Design review: a nanobody against the TrpR-like protein YerC/YecD

The target is a TrpR-like protein of the YerC/YecD family from the Terrabacteria group, and the sequence used may be one domain of it. The binder is a 113-residue nanobody.

Target sequence: MTSKLNDENIEFLYDAILELRDKEECYKFFEDLCTINELKSISQRIVVARMLTEKNVYSDIVAATGASTATISRVNRSLSYGAGGYDEIFKRLNEKKREK

Starting nanobody: DVQLQASGGGSVQAGGSLRLSCVASQNISNFFSVGWYRQVPGSQRERVALIVGGRIIYAGSVEGRFTISRDNAKNSIYLQMNNLKPEDSAVYYCRAGENKVYWGQGTQVTVSS

Backbone model:
Amino acid sequence: MTSKLNDENIEFLYDAILELRDKEECYKFFEDLCTINELKSISQRIVVARMLTEKNVYSDIVAATGASTATISRVNRSLSYGAGGYDEIFKRLNEKKREK
Amino acid sequence: DVQLQASGGGSVQAGGSLRLSCVASQNISNFFSVGWYRQVPGSQRERVALIVGGRIIYAGSVEGRFTISRDNAKNSIYLQMNNLKPEDSAVYYCRAGENKVYWGQGTQVTVSS
Repeated sequence: MTSKLNDENIEFLYDAILELRDKEECYKFFEDLCTINELKSISQRIVVARMLTEKNVYSDIVAATGASTATISRVNRSLSYGAGGYDEIFKRLNEKKREK
Repeated sequence: DVQLQASGGGSVQAGGSLRLSCVASQNISNFFSVGWYRQVPGSQRERVALIVGGRIIYAGSVEGRFTISRDNAKNSIYLQMNNLKPEDSAVYYCRAGENKVYWGQGTQVTVSS
């Protein structure tokens, strides 16, 4: 097991996210769920993750995203030692774009 | 795989202009990032210009002189290079990224003083 998440509240969050069907529903749900700063922070981490998988150096990632080097290092650790979630989702996103 | 074909290099006097083109084998709107890098023999490739999402970043040495753009209808990425200097001489590579990074074959730019 790559995760020790057993909090029922966290499981409920995942169930709710899996019900989202399109971007319009994502906009509504995350606008209600998150502050604007929280959403910006989460979206920044995804862009950082993508740039790291594209082998960009930290200074270019800072220039492109405004993320701190601490944030970049944390995301890099997740890519190296995490559950593989970024890689799996990025692969699916690439496959969908090619099919359309 | 994605194929990138770079062109437009050549020789020019200092102060001159060149426009590099890079044509992709698939729709460039599918790439998260597109850009231009350059390499002088014996050095590592360095970023010249990169489009990431809706943001553009330039190397400090070319800002104000170079402009990157893309044309989704033509599946093309461009680098307009104005006021060229001898230190801009290099092989220029286009780059496109999604989950994997793709490189063009490079085009030589030579700037004479």

The site of interest is a mostly helical target surface, drawn from Val47 to Ala64 and Asn94 to Lys100. Numbering runs sequentially along each chain, without an antibody scheme. All structures and binding effects here are computed, and none has been measured. Each variant mutates the parent sequence, meaning the best nanobody so far, within its binding loops, CDR1 to CDR3.

Variant 1. Phenylalanine 32 goes to glutamate in CDR1 and glycine 97 to threonine in CDR3. The starting nanobody has no reliable placement on the target, so its contacts are unknown. Per the model, the pair probably impairs recognition. The variant cannot be placed either, leaving the loss unexplained.

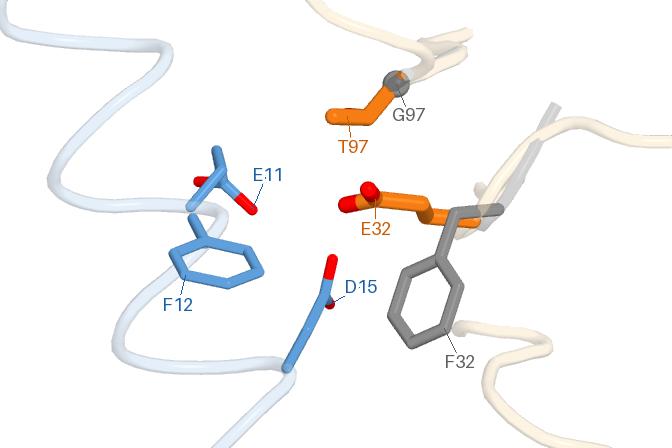
Phenylalanine 32 to glutamate and glycine 97 to threonine, old binder overlaid on the new pose, with old side chains gray, new ones orange and target Glu11, Phe12 and Asp15 blue. Only one of the repeated predictions is pictured each time, with dashes for its possible hydrogen bonds; only those that persist from model to model count as bonds in the text.

Variant 2. Asparagine 30 goes to alanine in CDR1 and arginine 55 to phenylalanine in CDR2, neither having a known partner. The resulting sequence is predicted to bind more loosely than the parent. Both mutations remove polar groups, but the pose is too uncertain to show whether that matters.

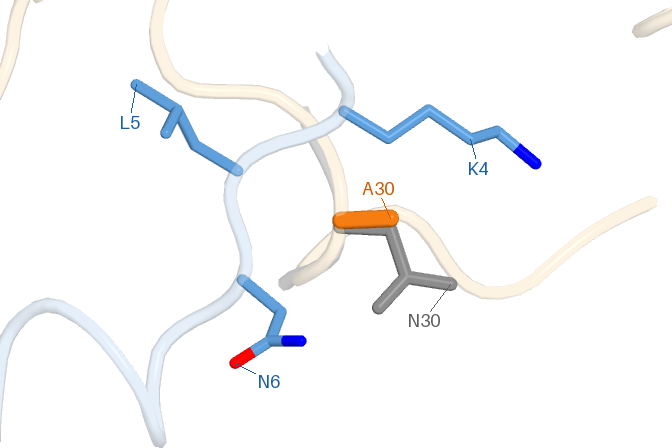
Asparagine 30 to alanine, old binder overlaid on the new pose, with target Lys4, Leu5 and Asn6.

Variant 3. Each loop changes at a position with no established contacts: phenylalanine 32 to tryptophan, valine 52 to tryptophan and tyrosine 102 to aspartate. When these enter the parent sequence, predicted binding declines. The variant gains no dependable pose despite its larger aromatic surface.

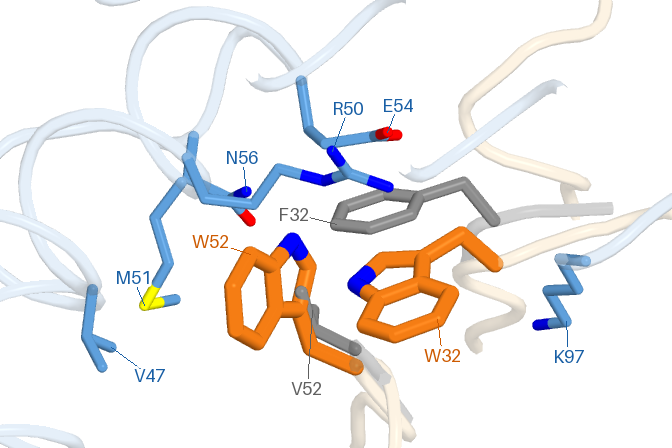
Phenylalanine 32 and valine 52 to tryptophan, old binder overlaid on the new pose, with target Val47, Arg50 and Met51.

Variant 4. Leucine 50 goes to tyrosine in CDR2 and asparagine 99 to glutamine in CDR3, again without known partners. By the model's reckoning, this is a weaker binder than the parent. No trustworthy contacts explain why, and the starting sequence stays.

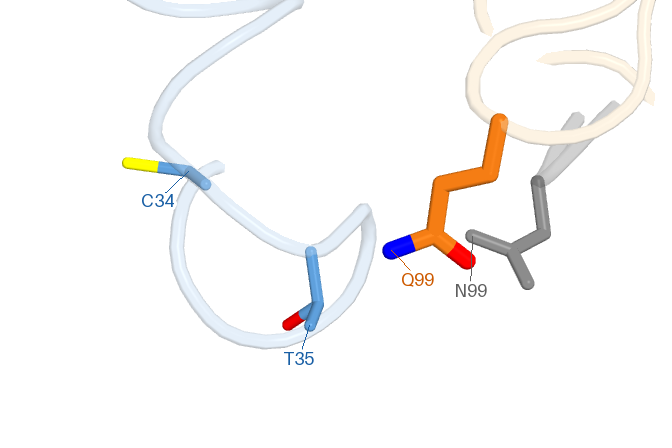
Asparagine 99 to glutamine, old binder overlaid on the new pose, with target Cys34 and Thr35.

Variant 5. The sole mutation is arginine 55 to lysine, at a CDR2 position with undefined contacts. When it is applied, binding is expected to strengthen. The nanobody now takes a definite pose, with Lys55 grazing target Ala64. Both side chains are positive, so lysine's smaller end group may simply fit better, though so light a contact hardly explains the gain. This becomes the parent sequence.

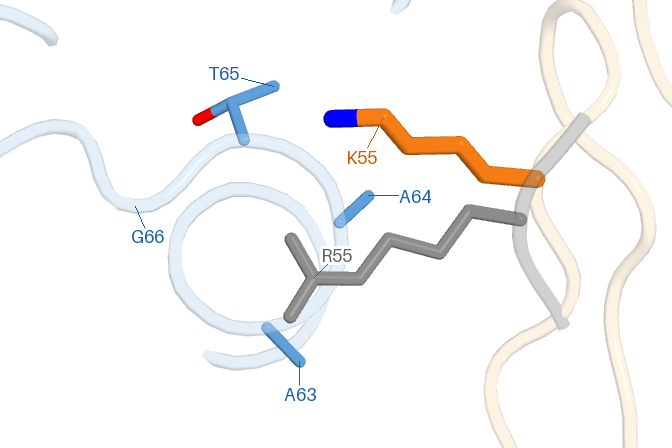
Arginine 55 to lysine, with target Ala63, Ala64, Thr65 and Gly66.

Variant 6. CDR3 takes glycine 97 to isoleucine, asparagine 99 to arginine and valine 101 to methionine. In the parent, Gly97 brushes target Glu54, Val101 rests against it, and Asn99 hydrogen-bonds to target Thr53. Relative to the parent, the mutations greatly weaken the modelled association. The pose becomes uncertain, perhaps because the larger side chains crowd a loop lying close to the target helix.

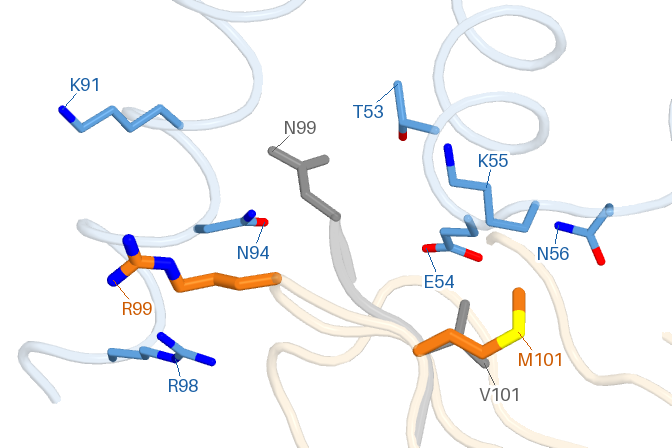
Asparagine 99 to arginine and valine 101 to methionine, overlaid on the parent's pose, with target Thr53, Glu54 and Lys55.

Variant 7. Leucine 50, which lightly touches target Met51 and Asn56, goes to methionine. Per the model, this probably leaves recognition intact. Met50 keeps those contacts and just reaches target Asp60. Binder Lys55 gains a hydrogen bond to the target's Ala64 backbone, while binder Ile57 loses its packing against Asp60. These small changes may cancel, and the parent keeps leucine.

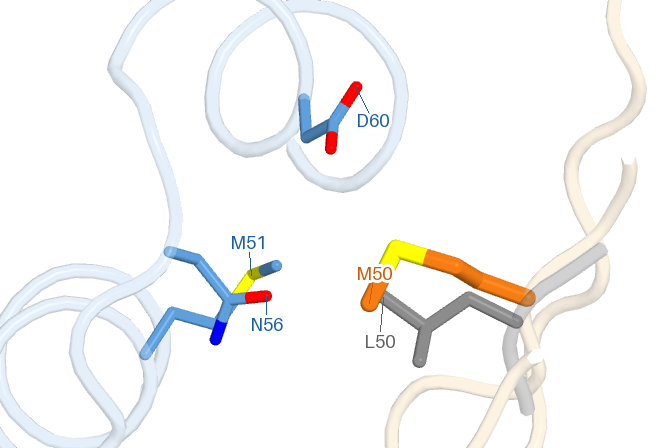
Leucine 50 to methionine, with target Met51, Asn56 and Asp60.

Variant 8. Phenylalanine 32 goes to tyrosine, arginine 95 in CDR3 to leucine, and asparagine 99 to isoleucine. Phe32 lies against target Val47 and Arg50, while Arg95 hydrogen-bonds to the target's Glu54 backbone and Asn99 to its Thr53. This sequence is predicted to bind far more loosely, and it has no settled pose. Leucine and isoleucine side chains cannot form those hydrogen bonds, a plausible cost that cannot be separated from the tyrosine's effect.

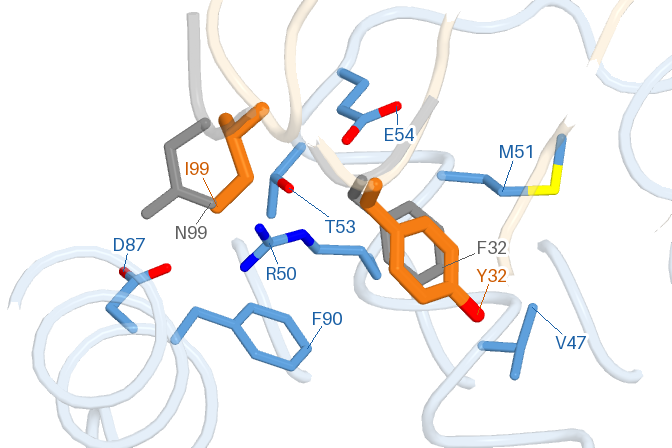
Phenylalanine 32 to tyrosine and asparagine 99 to isoleucine, overlaid on the parent's pose, with target Val47, Arg50 and Thr53.

Variant 9. Leucine 50, beside target Met51 and Asn56, goes to lysine, and arginine 95, bonded to the target's Glu54 backbone, goes to tyrosine. With both introduced, predicted binding declines sharply and placement becomes unreliable. Tyrosine may miss the backbone that arginine reaches, or lysine's charge may sit poorly beside Met51.

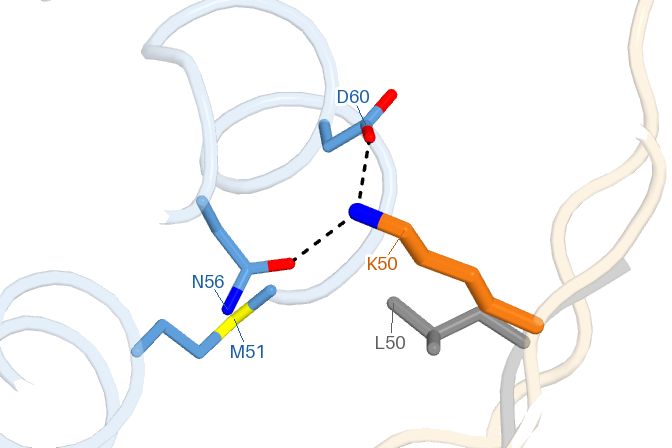
Leucine 50 to lysine, with target Met51, Asn56 and Asp60.

Variant 10. Asparagine 30, resting on target Lys97, goes to aspartate, and valine 101, resting on target Glu54, goes to proline. By the model's reckoning, this binds about as well as the parent. Asp30 forms a salt bridge with target Arg98, and Pro101 meets target Lys55. Binder Tyr37 gains a hydrogen bond to target Asp60, binder Val52 packs against target Ala64, and binder Lys55 bonds to that alanine's backbone. Losing valine's contact may offset these gains. Neither mutation is carried forward from this variant.

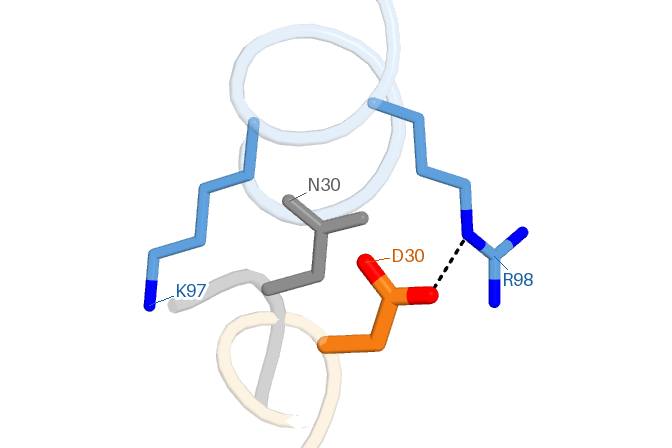
Asparagine 30 to aspartate, with target Lys97 and Arg98.

Variant 11. CDR1 takes phenylalanine 32 to tyrosine and serine 33 to glutamine. Phe32 contacts target Val47 and Arg50, and Ser33 hydrogen-bonds to target Glu54. With both applied, binding is expected to weaken greatly. No clear pose remains. Glutamine may be too long for serine's bond, or tyrosine's hydroxyl may lack room.

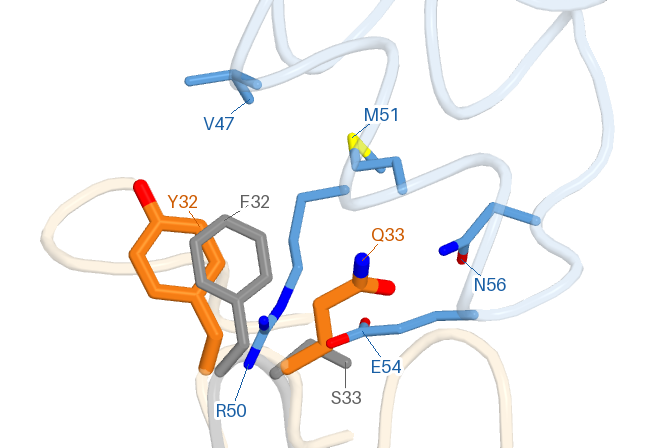
Phenylalanine 32 to tyrosine and serine 33 to glutamine, overlaid on the parent's pose, with target Val47, Arg50 and Glu54.

Variant 12. Phenylalanine 32 goes to glutamate and arginine 95 to histidine, changing the ring on target Val47 and Arg50 and the donor to the Glu54 backbone. Relative to the parent, the computed association is much weaker, with no dependable pose. Glutamate may be repelled by target Glu54, and histidine probably lacks arginine's reach.

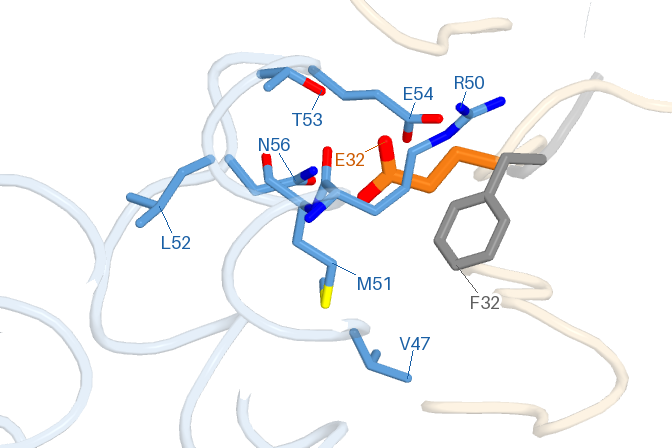
Phenylalanine 32 to glutamate, overlaid on the parent's pose, with target Val47, Arg50 and Glu54.

Variant 13. Phenylalanine 32 goes to leucine, valine 52 to threonine and arginine 95 to phenylalanine. Their target partners are, respectively, Val47 and Arg50, Met51, and the Glu54 backbone. Per the model, the set probably impairs recognition severely. The pose is unresolved, but losing a ring, setting a hydroxyl against methionine and removing a hydrogen-bond donor could each contribute.

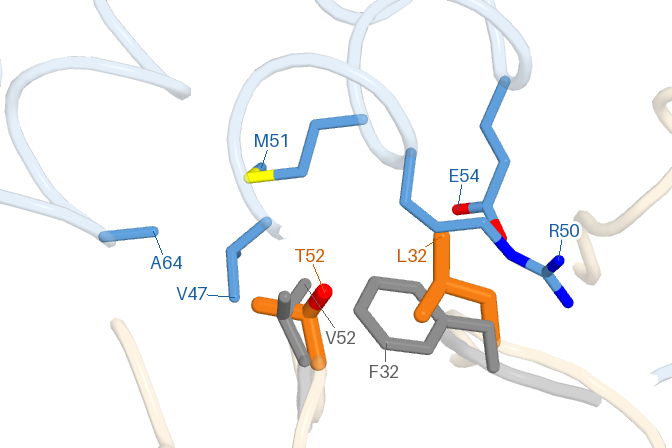
Phenylalanine 32 to leucine and valine 52 to threonine, overlaid on the parent's pose, with target Val47, Arg50 and Met51.

Variant 14. Lysine 55 returns to arginine, asparagine 99 goes to aspartate and valine 101 to leucine. The parent residues touch target Ala64, Thr53 and Glu54, respectively. This sequence is predicted to bind far more loosely and cannot be placed reliably. Undoing the gain of variant 5 probably contributes, and aspartate may bring unwelcome negative charge near Glu54.

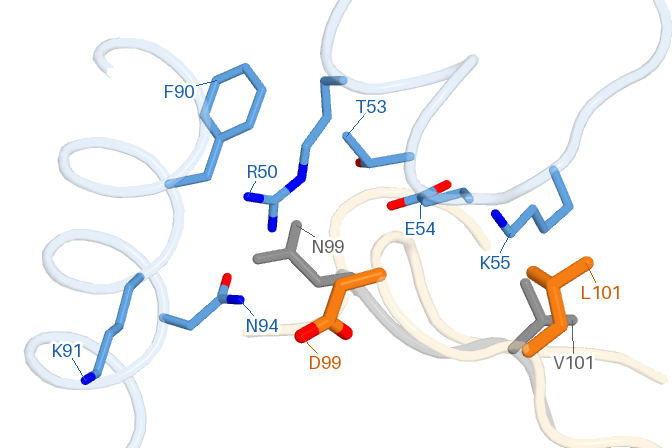
Asparagine 99 to aspartate and valine 101 to leucine, overlaid on the parent's pose, with target Thr53, Glu54 and Lys55.

Variant 15. Phenylalanine 32 and arginine 95 both go to glycine, and asparagine 99 to glutamine. Together the parent residues engage target Val47, Arg50, Thr53 and Glu54. When the mutations are introduced, predicted binding falls steeply and the pose loses definition. The glycines remove packing and bonding side chains outright, which may leave too little to hold this helix.

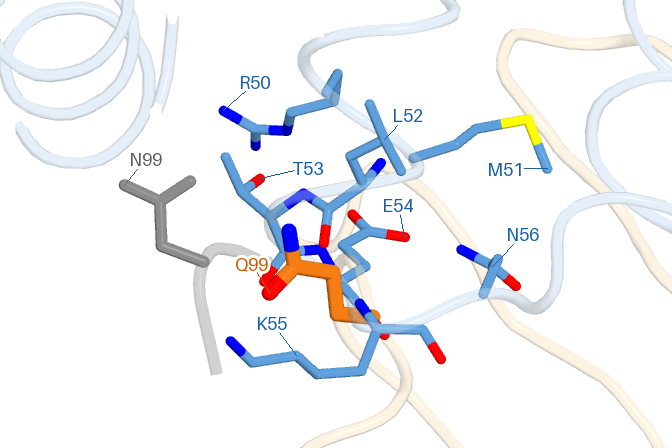
Asparagine 99 to glutamine, overlaid on the parent's pose, with target Arg50, Thr53 and Glu54.

Variant 16. Serine 29 in CDR1 goes to aspartate, while CDR3 takes glutamate 98 to leucine and asparagine 99 to glycine. Ser29 grazes target Lys97, Glu98 lies against target Asn94 and forms a salt bridge with target Arg98, and Asn99 bonds to target Thr53. By the model's reckoning, this is a much stronger binder than the parent. Asp29 still only grazes Lys97. Leu98 packs against target Lys97 and Arg98, the backbones of Leu98 and Gly99 hydrogen-bond to target Glu54, and Phe32 gains packing with target Met51. Glycine may let the backbone approach Glu54 while leucine covers the nonpolar stems of the basic residues, although no mutation is isolated. All three pass into the parent sequence.

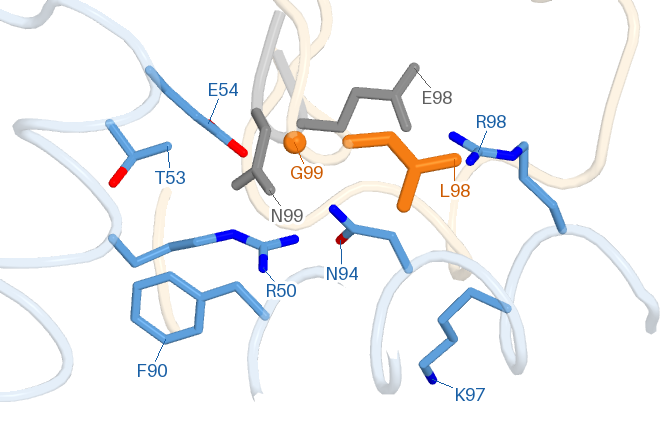
Glutamate 98 to leucine and asparagine 99 to glycine, with target Thr53, Glu54, Lys97 and Arg98.

Variant 17. Asparagine 30 goes to aspartate and glycine 53, in CDR2, to leucine. Asn30 rests on target Lys97 and hydrogen-bonds to its backbone, while Gly53 has no consistent partner. With both applied, binding is expected to strengthen. Asp30 packs against target Lys97 and Lys100, forming a salt bridge with the latter. Leu53 just reaches target Val47, and Val52 gains packing with target Ala64. Aspartate suits this basic patch, but it brought no net gain in variant 10, so the benefit may come from leucine or the combination. Both are kept.

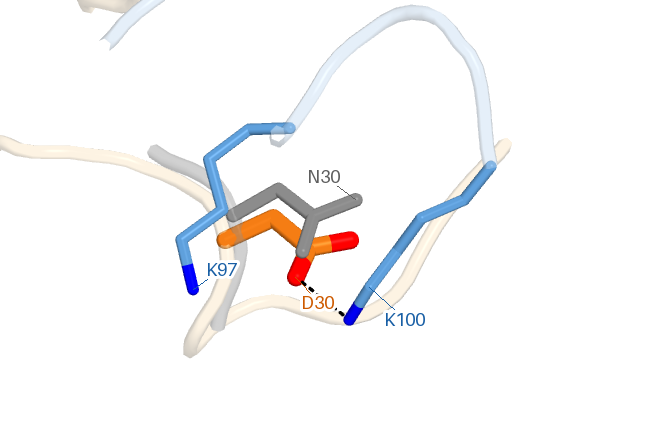
Asparagine 30 to aspartate, with target Lys97 and Lys100.

Variant 17 is the best design overall, with a confidently modelled interface and far better predicted binding than the start. It carries serine 29 to aspartate, asparagine 30 to aspartate, glycine 53 to leucine, arginine 55 to lysine, glutamate 98 to leucine and asparagine 99 to glycine.

Final nanobody: DVQLQASGGGSVQAGGSLRLSCVASQNIDDFFSVGWYRQVPGSQRERVALIVLGKIIYAGSVEGRFTISRDNAKNSIYLQMNNLKPEDSAVYYCRAGLGKVYWGQGTQVTVSS

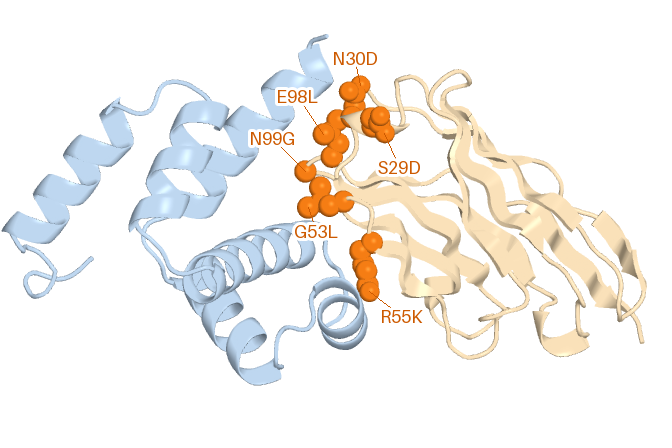
The final complex, target pale blue and binder pale orange, with side chains that differ from the start as orange spheres.

The predictions favor a binder organized around target Glu54. Binder Ser33 and the Gly99 backbone hydrogen-bond to it, Arg95 reaches its backbone, and Phe32 and Val101 pack against it, with Phe32 also covering target Arg50 and Met51. That suggests keeping a plain aromatic ring at 32, a small hydroxyl at 33, a long donor at 95, glycine at 99 and a compact nonpolar residue at 101.

On one flank, the predictions favor nonpolar binder residues at 52 and 57, against target Met51, Asp60, Ala63 and Ala64, and lysine over arginine at 55, the only gain traced to a single mutation. Framework Arg47 adds a salt bridge to target Asp60. On the other flank, target Lys97, Arg98 and Lys100 appear to suit leucine at 98 and aspartate at 30, supported by hydrogen bonds from binder Gln26 and Tyr102.

The predictions argue against replacing Phe32 or Arg95, or enlarging binder position 99, though each such change came with other mutations. They also caution against judging a design by its salt bridges: variant 10 adds one without improving, while variant 16 gives one up and makes the largest predicted gain.